# A Nanobody Against Bacterial Acetyl-Coenzyme A Synthetase: Side Chains at a Helix-and-Loop Surface

The target is acetyl-coenzyme A synthetase from bacteria, an enzyme that makes acetyl-CoA from acetate; the sequence used here may be only one domain of it. The binder is a nanobody, a single antibody domain that makes most of its contacts through three loops, CDR1 to CDR3. Both the structures and the binding outcomes below are calculated, and none has been measured in a laboratory. Residues are numbered sequentially along each chain as shown, not by an antibody scheme.

Target sequence: MGRIDDVLNVAGHRIGTAEVESALVSHPKVAEAAVVGRPDDLKGQALVAFVTVKGGVTADAKLREELRAHVAQEIGPVAKPDDIRFAEALPKTRSGKIMRRILKQIASGAEVKGDTTTLEDLNVLAKLAATGDE

Starting nanobody: QVQLQESGGGLVQAGGSLRLSCAASGNIFSGNLMGWYRQAPGKEREFVAGIYWNLKGYADSVKGRFTISRDNAKNTVYLQMNSLKPEDTAVYYCAAASLRERRAYWGQGTQVTVSS

Predicted structure:
Amino acid sequence: MGRIDDVLNVAGHRIGTAEVESALVSHPKVAEAAVVGRPDDLKGQALVAFVTVKGGVTADAKLREELRAHVAQEIGPVAKPDDIRFAEALPKTRSGKIMRRILKQIASGAEVKGDTTTLEDLNVLAKLAATGDE
Amino acid sequence: QVQLQESGGGLVQAGGSLRLSCAASGNIFSGNLMGWYRQAPGKEREFVAGIYWNLKGYADSVKGRFTISRDNAKNTVYLQMNSLKPEDTAVYYCAAASLRERRAYWGQGTQVTVSS
């Protein structure tokens, strides 16, 4: 049985990433959201959200707290993202699928100097960007 | 709009080091893909190094010798080039990718020449 979303264990609660993403996108200033987990010493896993905003919206610390509160209201306090990171766009394959493996690596916080697996992912993104210049 | 300006190129002896800088105008955040490419005479432009948030990647020919980094406060990307070889001689270009626009912005390039 193929599920698309991840289910995370946050402080003993099972939280679906799709549910948190839907709550974020329900906010009028949010265009897209992707939620991944990272290891957390206290909770087991922490929620990290990558968010793009709609045109004309300022992505700042005030909006970050607004979105955290929104998710807590929609789902409950345990689902409040521990970190919200604003991006111009979410990284996607040519078929339009969000590249969650890259986002999960980013969320884990490890600097991956010289990591050969990261090179393949960056080359894909660079090629997508470069084809627009010709 | 993103405008990129490279600096730090020059002539250096083999085994030496150079640090290239790429200053960007406009908003360049950790979430943008930035990179360095190079083009030697008679060859196609090739990828050297890229940075995306905290993730970094390198071409096999420069791994262990080159390091890419970013200072978001200064809107600047760096390429530290150590243990330079004559085959590193090229014009080095900084690039910024907009995944939303599906396009790249390029700098003017800076010449790096490595002599024997």

The site combines greasy helical surface, including the target's Ile102, Ile106, Leu122, Leu125, Ala126 and Ala129, with a loop carrying Glu88 and Pro91. In the starting model, the binder's Leu33 in CDR1 lies against Leu125 and Ala126. From CDR2, Tyr52, Trp53, Asn54 and Leu55 cover the area around Ile106, and Lys56 forms a salt bridge with Glu111. From CDR3, Leu99 meets Pro91 and Leu125, while Ser98 hydrogen-bonds to Glu88. Each variant below is compared with the best design so far.

1. The first variant is p.Tyr52Gly/p.Leu99Ile. Tyr52, in CDR2, touches the target's Pro91, Ile102, Ile106, Leu122 and Leu125; Leu99, in CDR3, touches Pro91 and Leu125. Predicted affinity decreases sharply, and the starting design is kept. The model no longer settles on a reliable placement, so no new contacts can be read. Glycine has no side chain to cover the surface that Tyr52 covered, which probably contributes, but the pair was tested together and the isoleucine's share is unknown.

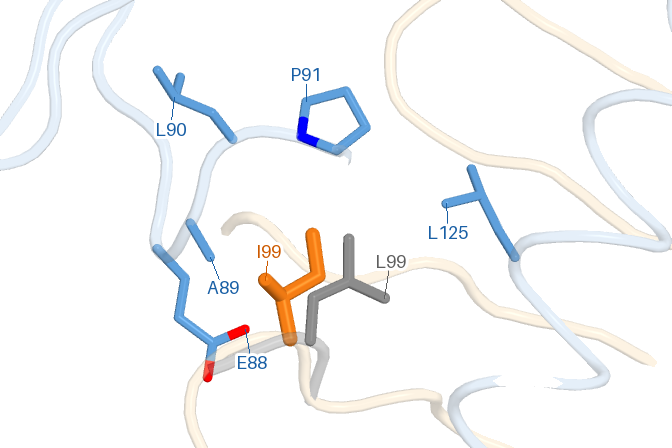
Close-up of p.Leu99Ile laid onto the earlier design's pose, with the old side chain in gray, the new one in orange and target residues Glu88, Pro91 and Leu125 among those in blue. Dashes in these pictures mark polar contacts in a single prediction; the discussion ignores those that don't recur across predictions.

2. The next variant, p.Leu99Tyr, changes the same CDR3 leucine alone, again starting from contacts with the target's Pro91 and Leu125. The modelled interaction gets weaker, and the mutation is not carried forward. Tyr99 still lies against Leu125 but loses Pro91. Elsewhere, the binder's Leu33 gains Leu122 and its Leu55 gains Val112, yet these additions do not compensate. A likely reason is that the larger, more polar tyrosine suits a space filled by leucine less well.

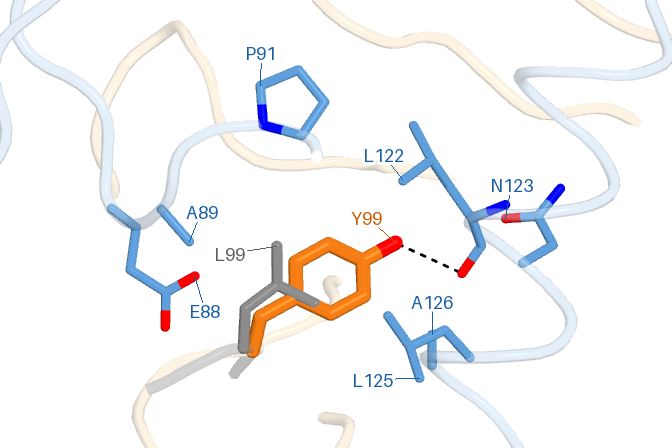
Close-up of p.Leu99Tyr near target residues Pro91, Leu122 and Leu125.

3. The variant p.Ala104Val sits near the end of CDR3. Ala104 uses its backbone for hydrogen bonds with the backbone of the target's Ala129 and with Asp133. The mutation is predicted to strengthen binding, and it becomes part of the best design so far. Val104 now rests against Ala129 and Ala130, although both of those backbone hydrogen bonds disappear, as does the one from the binder's Ser98 to Glu88. The gain may come from valine's larger nonpolar surface against the two alanines.

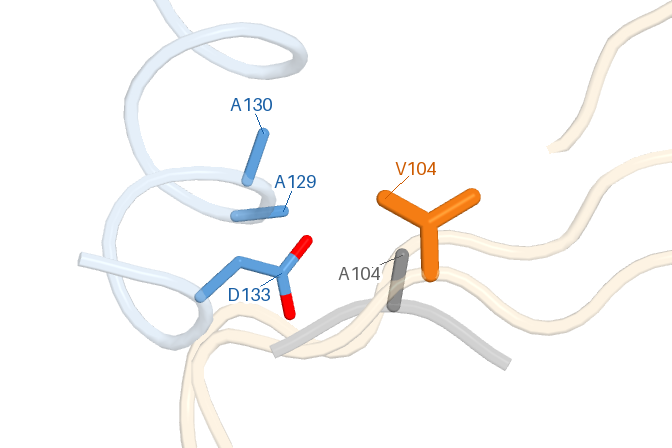
Close-up of p.Ala104Val beside target residues Ala129, Ala130 and Asp133.

4. The variant p.Leu99Pro returns to CDR3's Leu99, which in the best design so far touches the target's Leu125. Binding is predicted to weaken greatly, so the leucine stays. The model finds no dependable placement, and new contacts cannot be described. Proline's rigid ring restricts the backbone, and that may disturb the loop's shape.

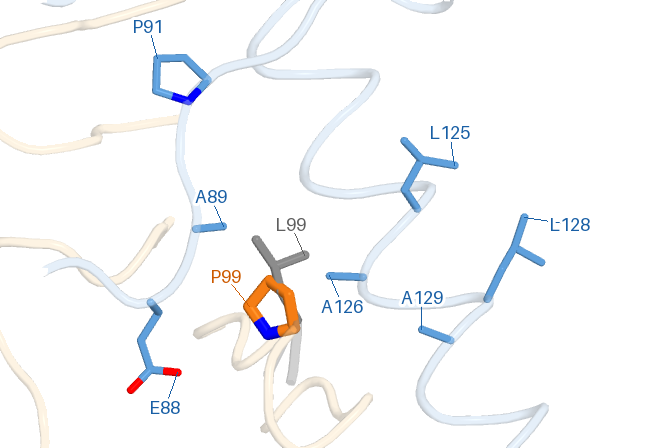
Close-up of p.Leu99Pro near target residues Glu88, Pro91, Leu125 and Ala129.

5. In CDR2, the variant p.Leu55Asn replaces a leucine that lies against the target's Gln105 and Ile106. The outcome is a large predicted loss of affinity, and the best design so far is unchanged. Here too the placement is unreliable, leaving no contacts to compare. Asparagine is polar, so it probably gains less than leucine from being buried beside Ile106.

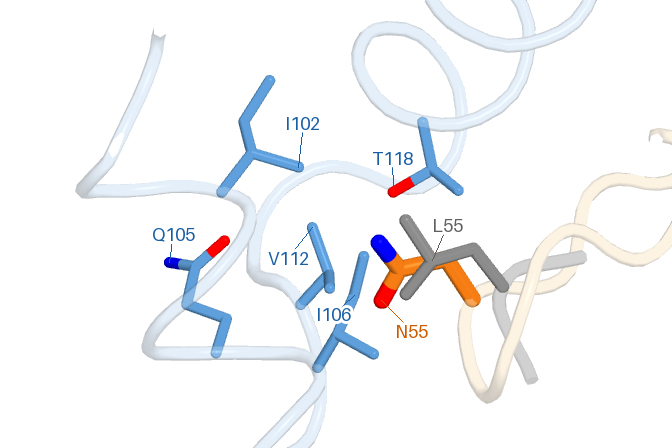
Close-up of p.Leu55Asn near target residues Ile102, Gln105, Ile106 and Val112.

6. The variant p.Leu99Thr puts a shorter, partly polar side chain where Leu99 meets the target's Leu125. Again the modelled interaction gets much weaker, and the mutation is dropped. No trustworthy pose emerges, so the contacts themselves explain little. Threonine offers less nonpolar surface than leucine, a plausible handicap next to Leu125.

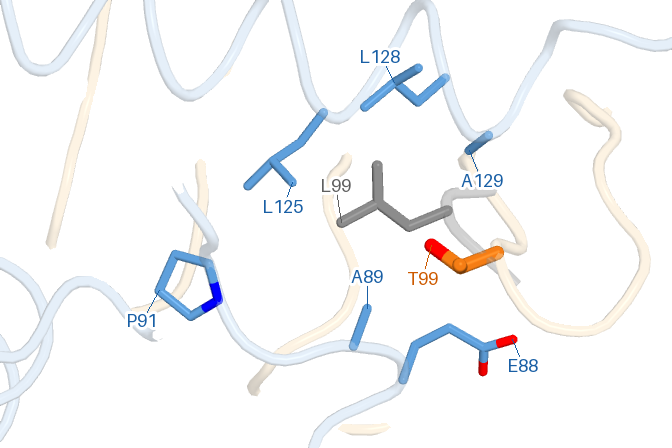
Close-up of p.Leu99Thr near target residues Pro91, Leu125 and Ala129.

7. The variant p.Phe29Tyr/p.Ala97Phe changes CDR1 and CDR3 together. Phe29 touches the target's Glu88, while Ala97 has only a marginal contact with Ala129. Predicted affinity increases, and both mutations are carried forward. Tyr29 now reaches Phe86, Ala87 and Glu88, and Phe97 covers Ala126 and Ala129. The binder's Ser98 and the backbone of Leu99 each gain a hydrogen bond to Glu88, while Arg100 loses its salt bridge with that residue. Added aromatic surface may help, but the pair does not show which mutation matters more.

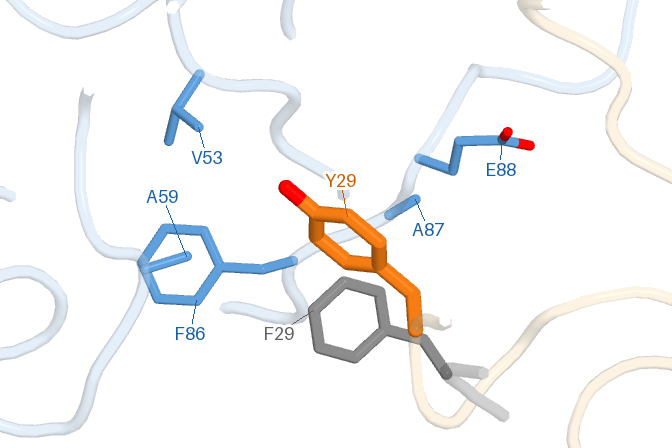
Close-up of p.Phe29Tyr near target residues Phe86, Ala87 and Glu88.

8. The variant p.Leu55Met/p.Phe97Trp exchanges two nonpolar side chains for others. Leu55 touches the target's Ile102, Gln105 and Ile106; Phe97 touches Ala126 and Ala129. The pair is predicted to weaken binding, and neither mutation is kept. Met55 actually spreads further, adding Thr118, Asp121 and Leu122, and Trp97 adds a side-chain hydrogen bond to the backbone of Ala126. However, the binder's Tyr52 loses Pro91 and its Val104 loses Ala129. The bulkier tryptophan may shift its neighbors, though the two mutations cannot be separated.

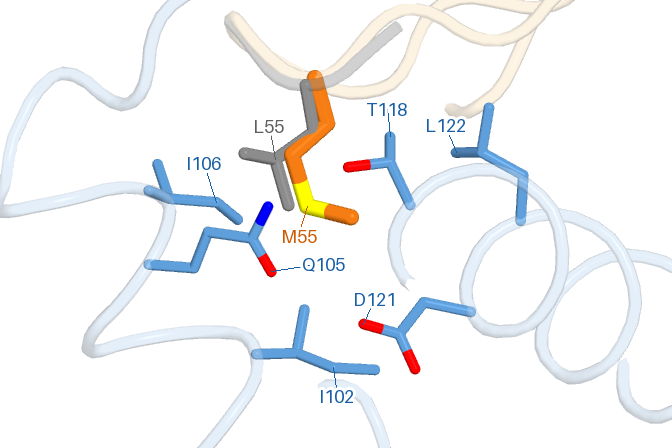
Close-up of p.Leu55Met near target residues Ile102, Gln105, Ile106 and Leu122.

9. The variant p.Leu99Ala trims CDR3's Leu99, whose side chain lies on the target's Leu125 and whose backbone hydrogen-bonds to Glu88. Predicted affinity falls by a large margin, and leucine is retained. Ala99 makes only faint contact with Ala89 and Ala129. The binder's Asn32 gains a hydrogen bond to Glu88, but Tyr29 loses Phe86 and Val104 loses Ala129. Alanine is probably too small to fill leucine's place against Leu125.

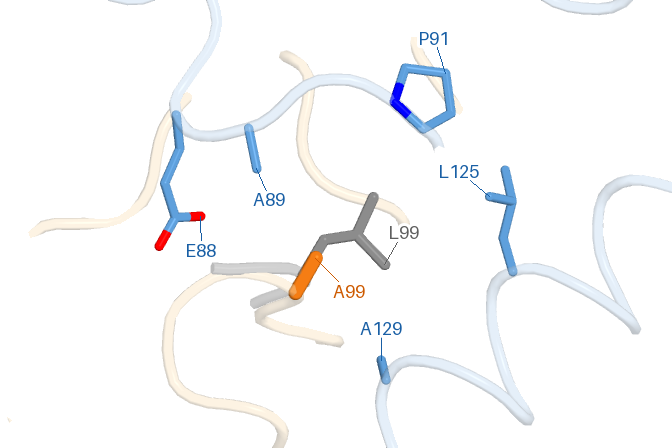
Close-up of p.Leu99Ala near target residues Glu88, Pro91, Leu125 and Ala129.

10. The variant p.Phe97Val tests CDR3's Phe97 by itself; its ring covers the target's Ala126 and Ala129. The model predicts much weaker binding, so phenylalanine remains. Val97 keeps Ala129 but loses Ala126. Contacts also vanish elsewhere in the binder: Tyr29 with Phe86, the backbone of Leu99 with Glu88, and Val104 with Ala129. Valine's smaller nonpolar surface is the likeliest cause.

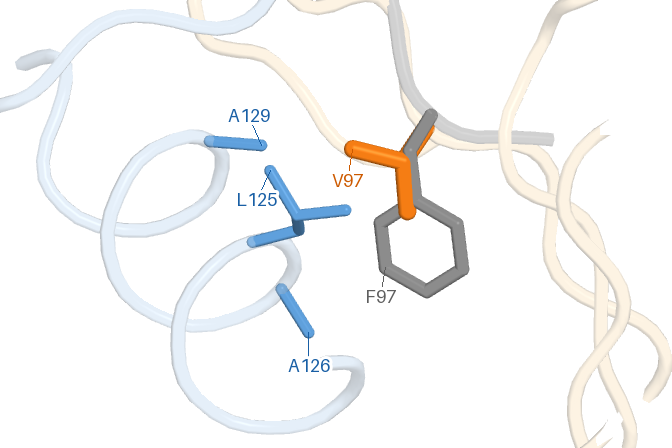
Close-up of p.Phe97Val near target residues Leu125, Ala126 and Ala129.

11. The variant p.Arg103Tyr swaps a charged CDR3 side chain for an aromatic one. Arg103 meets the target through a hydrogen bond between its backbone and that of Ala129. Predicted affinity is essentially unchanged, and the best design so far keeps its arginine. Tyr103 makes the same backbone hydrogen bond, which probably explains why the side chain matters so little here.

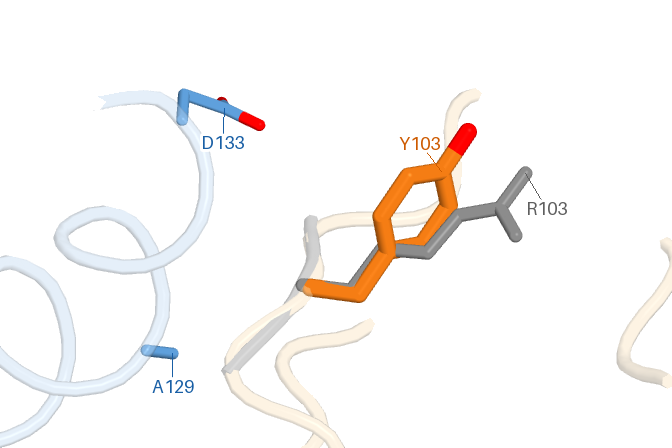
Close-up of p.Arg103Tyr near target residues Ala129 and Asp133.

12. The variant p.Tyr29Arg/p.Gly50Asp alters CDR1 and CDR2. Tyr29 touches the target's Phe86, Ala87 and Glu88; Gly50 only grazes Leu122. The modelled interaction gets weaker, and both mutations are set aside. Arg29 has no lasting contact with the target, while Asp50 does rest on Leu122. The binder's Asn32 gains a hydrogen bond to Glu88 and Leu99 gains Ala129, but Trp53 loses Ala87. Losing tyrosine's aromatic contacts may be costly, though the pair leaves each mutation's share open.

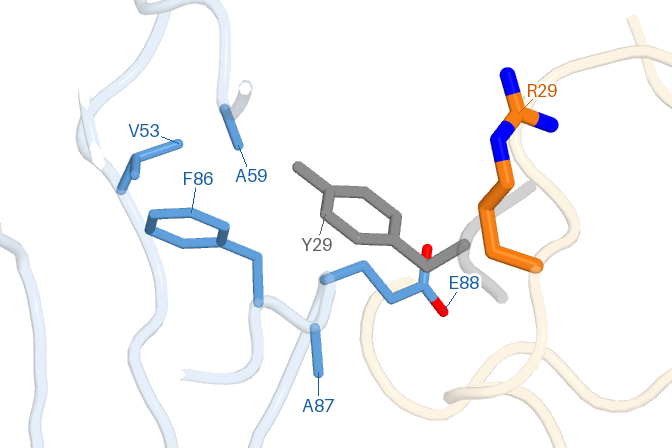
Close-up of p.Tyr29Arg near target residues Phe86, Ala87 and Glu88.

13. The variant p.Leu33Ile makes a subtle change in CDR1, where Leu33 touches the target's Leu122, Leu125 and Ala126. It is predicted to weaken binding, and the leucine is kept. Ile33 retains only Leu125. The binder's Tyr58 gains Lys113, but Tyr29 loses Phe86 and Ala87, and Ser98 loses its hydrogen bond to Glu88. The two side chains are equally greasy, so the difference probably lies in shape.

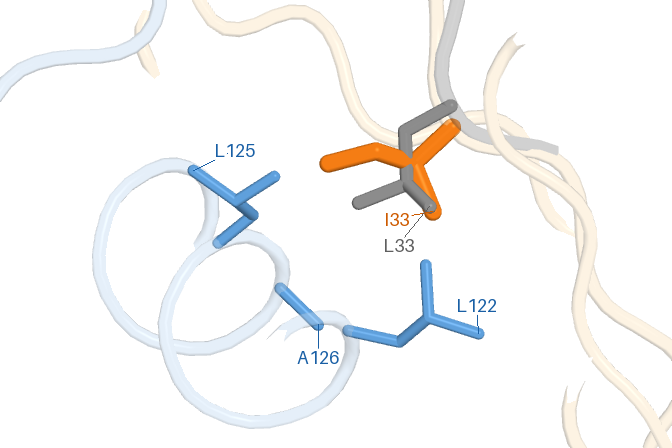
Close-up of p.Leu33Ile near target residues Leu122, Leu125 and Ala126.

14. The variant p.Tyr52Phe/p.Asn54Asp changes two CDR2 neighbors. Tyr52 touches the target's Pro91, Ile102, Ile106, Leu122 and Leu125; Asn54 lies on Ile106 and hydrogen-bonds through its side chain to that residue's backbone. Predicted affinity drops steeply, and the original pair stays. Phe52 keeps all five contacts, whereas Asp54 holds none steadily, and Tyr29 loses Phe86. This makes the new negative charge at position 54 a suspect, but the loss of tyrosine's hydroxyl cannot be excluded.

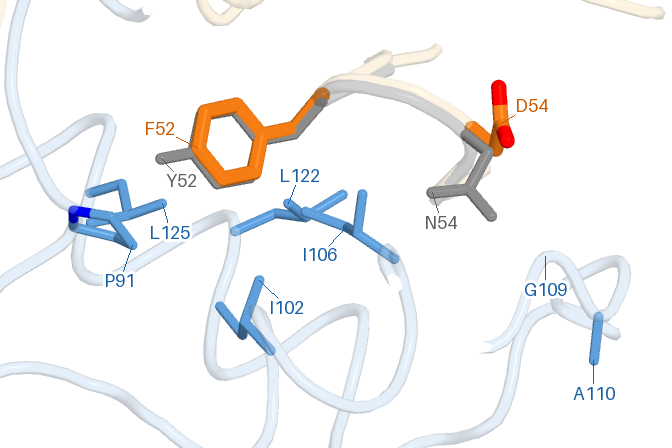
Close-up of p.Tyr52Phe/p.Asn54Asp near target residues Pro91, Ile106, Ala110 and Leu125.

15. The variant p.Gly50Leu gives a side chain to CDR2's Gly50, which only grazes the target's Leu122. The mutation is predicted to strengthen binding, and it joins the best design so far. Leu50 now lies against Leu122 and Asn123. The likely reason is simple: leucine supplies nonpolar surface next to Leu122 where glycine has almost none.

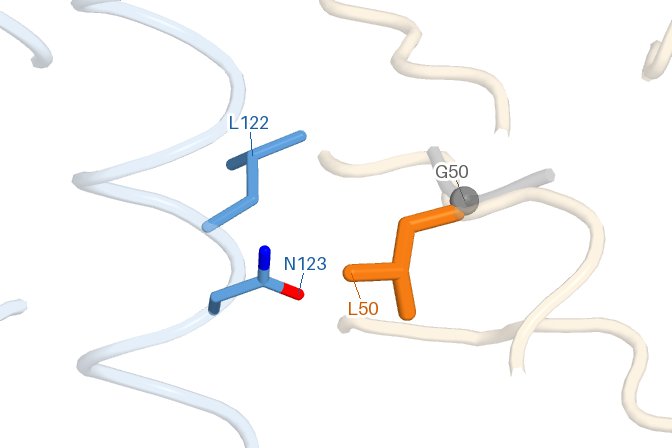
Close-up of p.Gly50Leu beside target residues Leu122 and Asn123.

The best design overall is this last variant, which combines p.Phe29Tyr, p.Gly50Leu, p.Ala97Phe and p.Ala104Val. Its predicted binding is far stronger than that of the starting nanobody.

Final nanobody: QVQLQESGGGLVQAGGSLRLSCAASGNIYSGNLMGWYRQAPGKEREFVALIYWNLKGYADSVKGRFTISRDNAKNTVYLQMNSLKPEDTAVYYCAAFSLRERRVYWGQGTQVTVSS

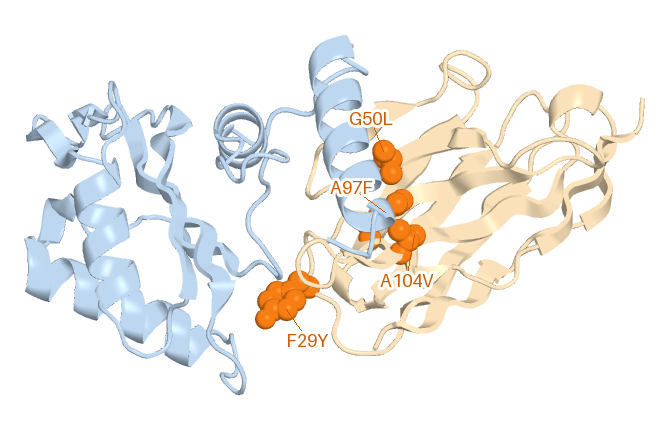
The whole final complex, with the target in pale blue, the binder in pale orange and the side chains that differ from the start as orange spheres.

What does this target want from a binder? The predictions favor nonpolar side chains of the right size against its helices. Leucine is the best choice tried at binder position 99, beside the target's Leu125: tyrosine, proline, threonine and alanine all do worse alone, and isoleucine was tested only alongside another mutation. Leucine also beats isoleucine at position 33, asparagine at 55 and glycine at 50. Near Ala126 and Ala129, phenylalanine is favored over valine at 97, and valine over alanine at 104.

Other lessons are less certain. Tyrosine at 29 reaches Phe86, Ala87 and Glu88, but it arrived with Phe97, and its replacement by arginine was also paired. Tyr52 and Asn54 are best kept together, since their separate roles remain unresolved. Position 103 is more forgiving, accepting arginine or tyrosine while its backbone holds Ala129.

The predictions therefore advise against a polar side chain at 55, a trimmed or rigid one at 99, and a smaller one at 97. They also caution that extra contacts do not guarantee stronger predicted binding: Met55 with Trp97 gained several and still fared worse.